A phenylalanine on a helix, with an arginine and a lysine on the following turns, marked this site on a NIPSNAP domain-containing protein from Streptomyces. The binder was an 85-residue minibinder. All the structures described here, and every gain, loss or neutral effect, were estimated by computation rather than measured.

Target sequence: MTAVQILDTVVLTGDQVEGWLRRWRTEYLPGARERGMVAERVWRTWTGPDTAAVRILWSLPDSGAFFAARSAAKRDPRVTAFWAATDEIARGRKRQVLEPVDPDEDGEGGAA

Starting binder: QSPEERELRSLLRRLRRKLRELARLDPDAEDYTTNFIKYFERMFRSYISPYNARALERFRDELERVLAEVEEELEDEDEALARRQ

In the starting model, the binder's Leu19 (helix 1), Tyr32 and Phe36 (helix 2), and Val66, Glu69 and Val70 (helix 3) surrounded that phenylalanine, target Phe67. Acidic binder residues faced target Arg70 and Lys74, while helix 2 also reached the target's strands. Each variant carried one binder mutation and was compared with the best design so far, initially this one.

The mutation p.Leu22Phe, in helix 1, was predicted to be binding-neutral. Leucine had only grazed target Arg70, whereas the larger ring rested against both Arg70 and Phe67. Binder Tyr39 also met target Glu99, but the added contact brought no clear benefit.

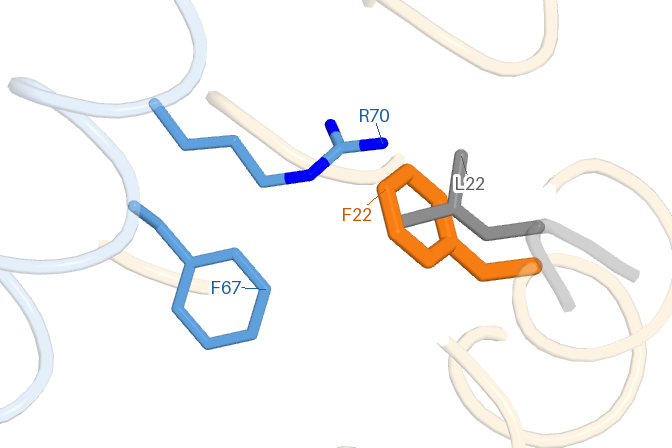
The site of p.Leu22Phe with target Phe67 and Arg70, showing the old side chain in gray, the new in orange and target residues in blue. Here and below, any dashes link polar atoms that lie close in one sampled model; a bond that most other predictions lack is treated as absent in the text.

In helix 3, p.Val66Ala was a predicted regression from the best design so far. Valine had packed against target Ser63 and Phe67, and with alanine the complex could not be modelled reliably. Trimming the branched side chain to a methyl group probably left a gap beside the ring.

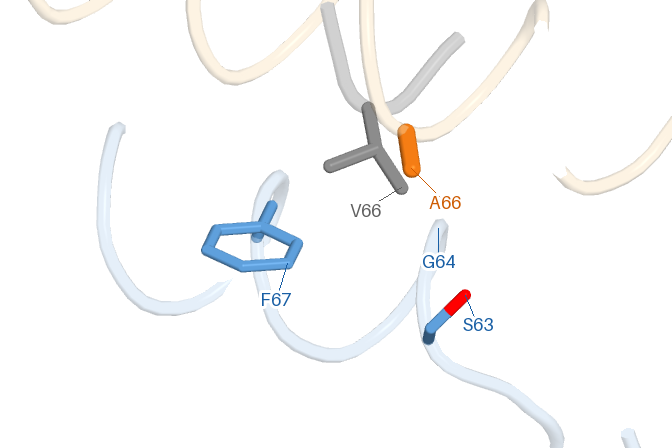
The site of p.Val66Ala with target Ser63, Gly64 and Phe67.

The loop mutation p.Asp26Ser left computed binding essentially as it was. Aspartate had formed salt bridges with target Arg70 and Lys74, which neutral serine hardly reached. Binder Asp28 now paired with Arg70, and Tyr39 met target Glu99. A neighbouring acid may therefore have covered for the missing charge.

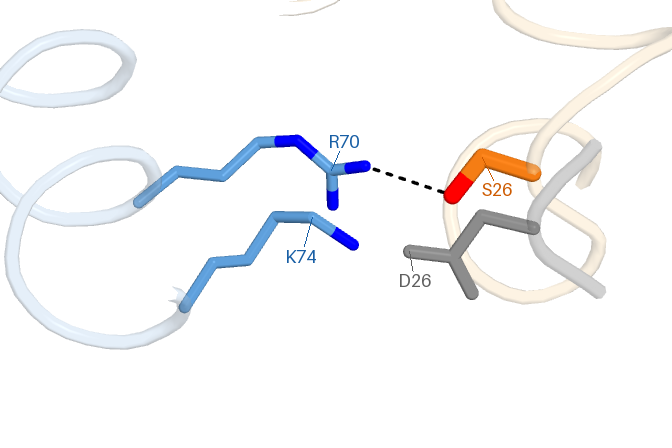
The site of p.Asp26Ser with target Arg70 and Lys74.

The p.Glu69Leu variant was expected to bind the target about as well. This helix 3 glutamate had lain against target Phe67 and Ala68 and hydrogen-bonded to Ser71. Leucine gave up the bond, kept the packing and added target Gly64, apparently an even trade of polar for nonpolar contact.

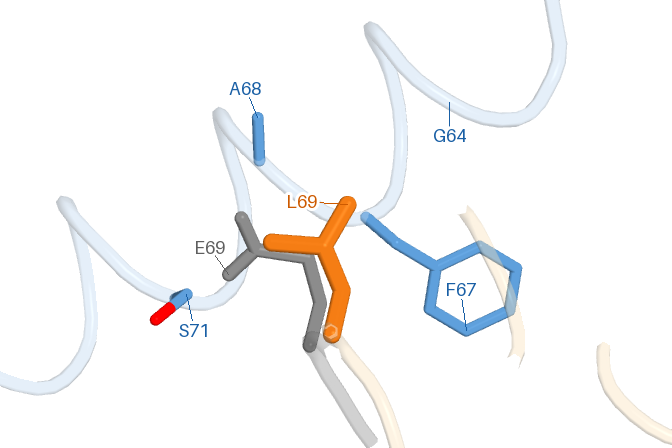
The site of p.Glu69Leu with target Gly64, Phe67, Ala68 and Ser71.

With p.Asp28Ala, in helix 2, predicted affinity probably stayed level. Neither aspartate nor alanine held a steady contact with the target, so removing the charge seemed to cost little in this background.

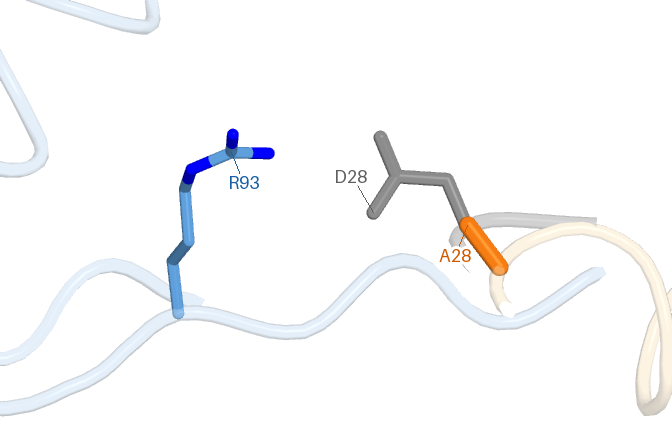
The site of p.Asp28Ala with target Arg93.

In the calculations, p.Glu62Ala was neutral for binding. Glutamate in helix 3 had touched target Met1 and Ser63 and hydrogen-bonded to the Ser63 side chain and backbone, but it also sat near the like charge of target Asp62. Alanine kept only the Met1 contact. Elsewhere, binder Glu69 lost its bond to target Ser71, and Tyr39 met target Glu99. Relief from repulsion may have offset the lost bonds.

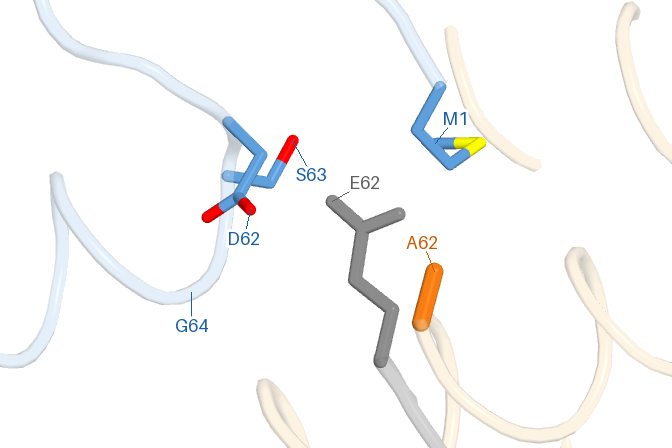
The site of p.Glu62Ala with target Met1, Asp62, Ser63 and Gly64.

For p.Leu22Val, the prediction was little change from the best design so far. Valine, like leucine, merely brushed target Arg70. Since phenylalanine had also been tolerated, this helix 1 position appeared insensitive to the size of its hydrophobic side chain.

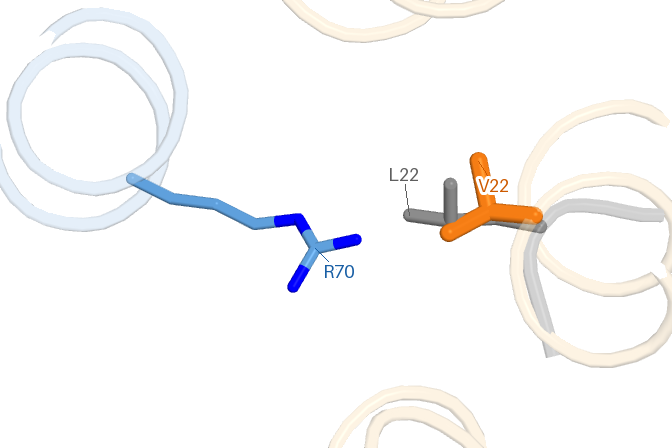
The site of p.Leu22Val with target Arg70.

The mutation p.Glu77Asp had no clear effect on modelled binding. Glutamate in helix 3 had formed a salt bridge with target Lys74, and aspartate, shorter by a methylene, scarcely reached it. Binder Asp26 and Glu73 also served that lysine, which may have made this bridge dispensable.

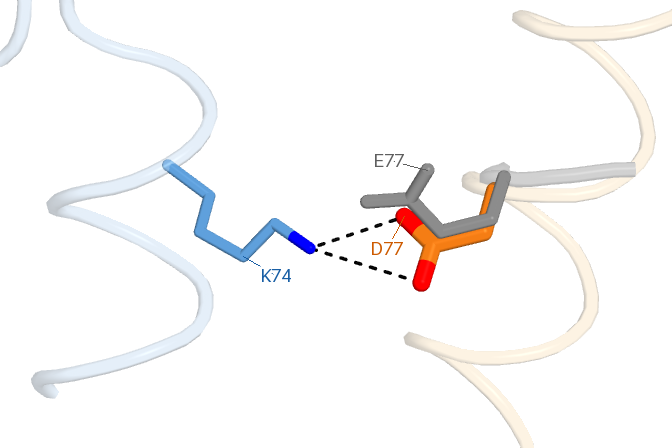
The site of p.Glu77Asp with target Lys74.

The p.Glu73Lys variant was predicted to bind far worse. From helix 3, glutamate had formed salt bridges with target Arg70 and Lys74 and packed against the lysine. After the mutation, no dependable binding pose emerged. Reversing the charge presumably turned attraction to this basic patch into repulsion.

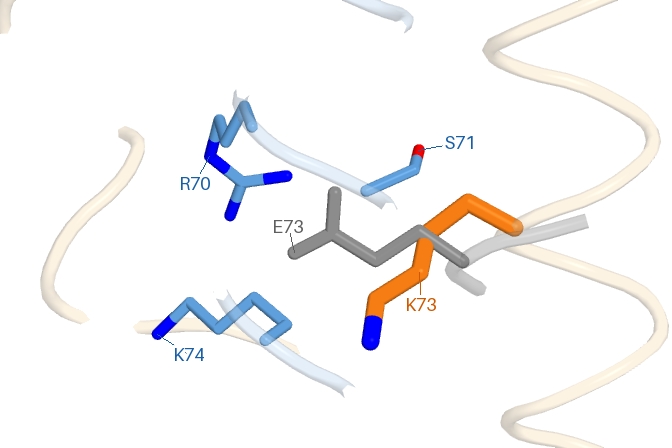
The site of p.Glu73Lys with target Arg70, Ser71 and Lys74.

The computed affinity of the p.Val70Met variant stayed about level. Methionine packed on target Phe67 from helix 3, as valine had, suggesting room for a longer, flexible hydrophobic chain. Binder Leu22 and Tyr39 gained contact with target Arg70 and Glu99 respectively, while binder Glu77 lost its bridge to Lys74.

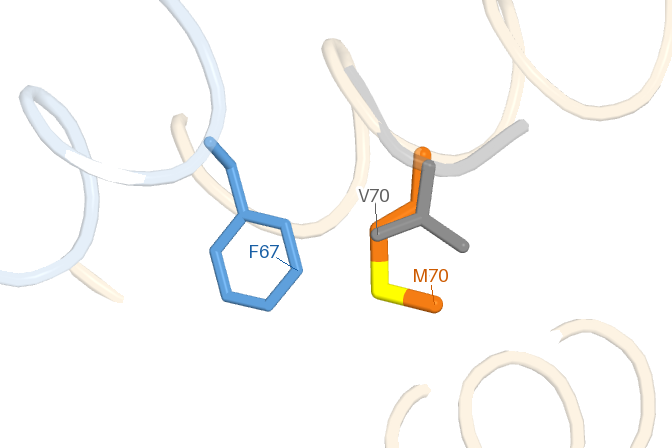
The site of p.Val70Met with target Phe67.

The mutation p.Val66Arg was a large loss for predicted binding. Valine's packing on target Ser63 and Phe67 gave way to a complex that could not be placed with confidence. Arginine was probably too long and too charged for this spot. Together with the alanine result, this suggested a need for a compact hydrophobic side chain that filled the space.

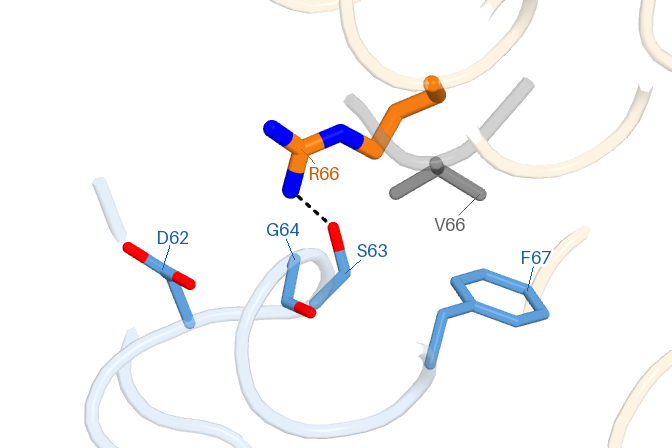
The site of p.Val66Arg with target Asp62, Ser63, Gly64 and Phe67.

In helix 2, p.Met43Arg was a predicted improvement on the best design so far. Methionine had made no lasting target contact, whereas arginine lay against target Thr2. Binder Tyr39 exchanged Thr2 for target Glu99, and binder Glu62 left target Met1. Arginine's long chain and polar tip may have suited this edge of the site, though no new salt bridge explained the gain. Arg43 was carried forward.

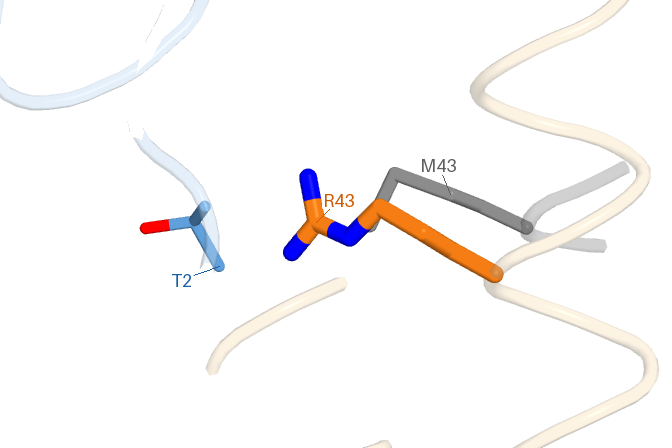
The site of p.Met43Arg with target Thr2.

On that new background, p.Glu62Ile weakened modelled binding. Glutamate had hydrogen-bonded to target Ser63 and packed against it and target Asp62, despite the like charge. Isoleucine touched target Met1 and Asp62 but lost Ser63. Alanine had shed the same bonds without penalty, so their loss alone was an incomplete explanation. A branched hydrophobic group may have fitted these polar surroundings poorly, or the changed background may have mattered.

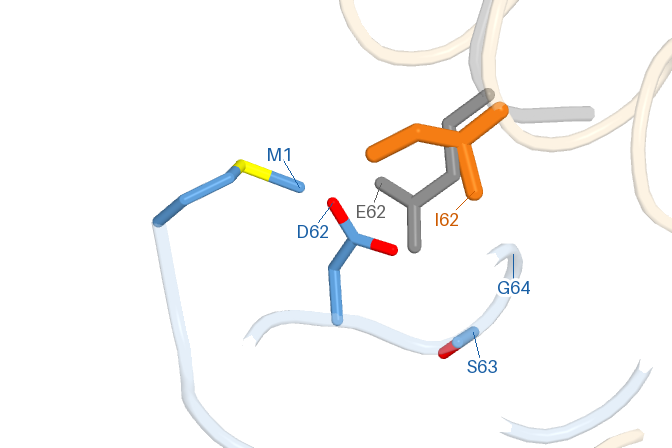
The site of p.Glu62Ile with target Met1, Asp62, Ser63 and Gly64.

The p.Arg65Glu variant was expected to bind the target worse. Arginine in helix 3 had formed a salt bridge with target Asp62. Glutamate touched target Gly64 but placed a negative charge beside that aspartate, and the small packing contact seemed unable to repay the switch from attraction to repulsion.

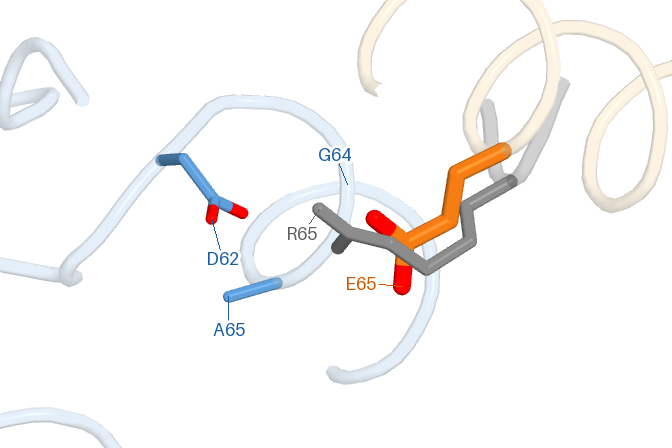
The site of p.Arg65Glu with target Asp62, Gly64 and Ala65.

With p.Glu73Lys, this time alongside Arg43, predicted affinity sank far below that of the best design so far. The glutamate's bridges to target Arg70 and Lys74 were again replaced by an unreliable pose. The same result in both backgrounds strengthened the inference that the patch repelled a positive charge here.

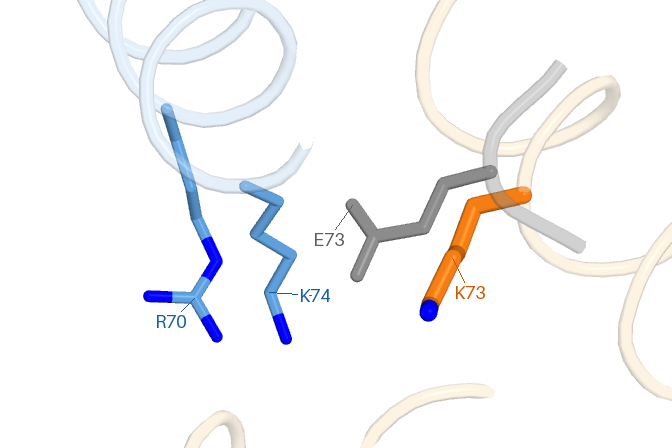
The site of p.Glu73Lys with target Arg70 and Lys74.

The mutation p.Glu69Tyr was a gain for computed binding. Tyrosine kept glutamate's contacts with target Phe67 and Ala68 and packed against Ser71 instead of hydrogen-bonding to it. Leucine had been neutral on the starting design, so removing the charge was probably not enough. The broad aromatic ring may have covered this face of the target helix better. Tyr69 joined Arg43 in the best design so far.

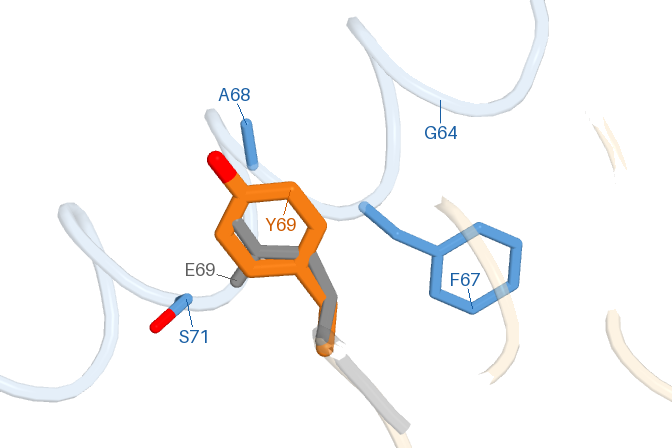
The site of p.Glu69Tyr with target Gly64, Phe67, Ala68 and Ser71.

In helix 2, p.Asn35Glu was predicted to improve on the best design so far. Asparagine had simply rested on target Val97. Glutamate kept that contact, added target Gln96 and hydrogen-bonded to the Val97 backbone, while binder Phe36 gained contact with target Ile6. A carboxylate is a good acceptor for a strand's free backbone NH, and the longer side chain probably brought it within reach. Glu35 was kept as well.

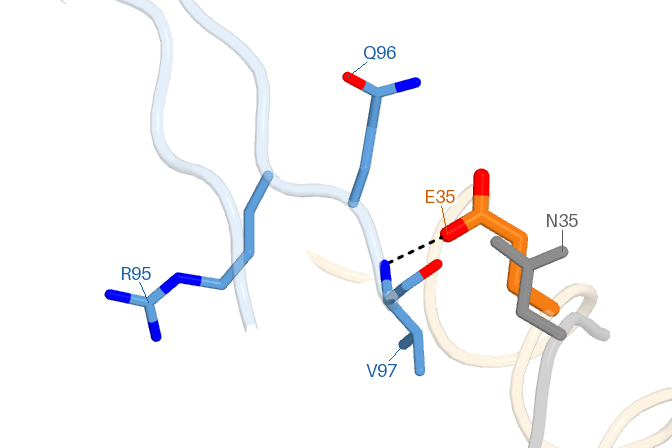
The site of p.Asn35Glu with target Arg95, Gln96 and Val97.

The mutation p.Ala80Glu left predicted binding about where it stood. Neither residue made steady target contact, so the added charge apparently lay too far away to help. Binder Glu73 stopped packing on target Lys74, without evident cost, and Ala80 was retained.

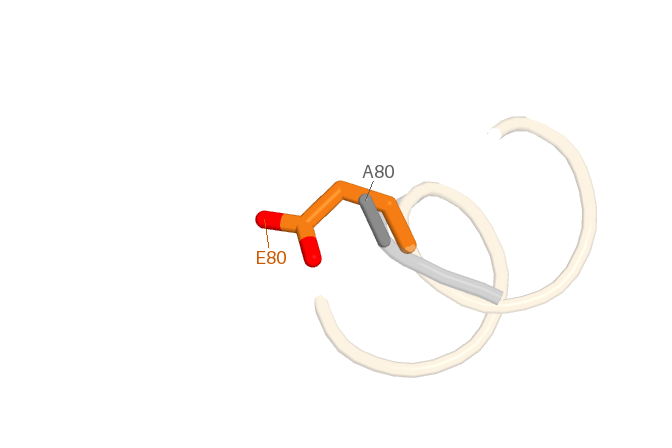
The site of p.Ala80Glu, with no target residue close enough to be drawn.

The best design overall combined p.Met43Arg, p.Glu69Tyr and p.Asn35Glu. It was predicted to bind far better than the starting design, with a confidently modelled interface.

Final binder: QSPEERELRSLLRRLRRKLRELARLDPDAEDYTTEFIKYFERRFRSYISPYNARALERFRDELERVLAYVEEELEDEDEALARRQ

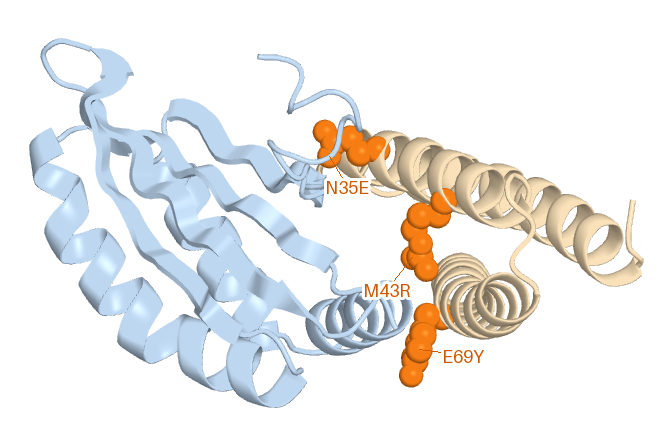
The whole final complex, with the target in pale blue, the binder in pale orange and the side chains that differ from the start as orange spheres.

Taken together, the predictions favored a nonpolar surround for target Phe67, with compact valine at binder position 66, aromatic tyrosine at 69 and either valine or methionine at 70. Binder Leu19, Tyr32 and Phe36 also lined this region of the target helix, although they were never varied. On either side, the models preferred complementary charges: glutamate at binder 73 facing target Arg70 and Lys74, and arginine at binder 65 facing target Asp62. Along helix 2, they favored glutamate at 35 to accept a hydrogen bond from the target's Val97 backbone, and arginine at 43 against target Thr2.

Binder positions 22, 26, 28, 77 and 80 tolerated the individual mutations tried. The predictions argued against isoleucine at binder 62 and an acid at 65, against a small side chain at 66, and most strongly against a long, positively charged one at 66 or 73.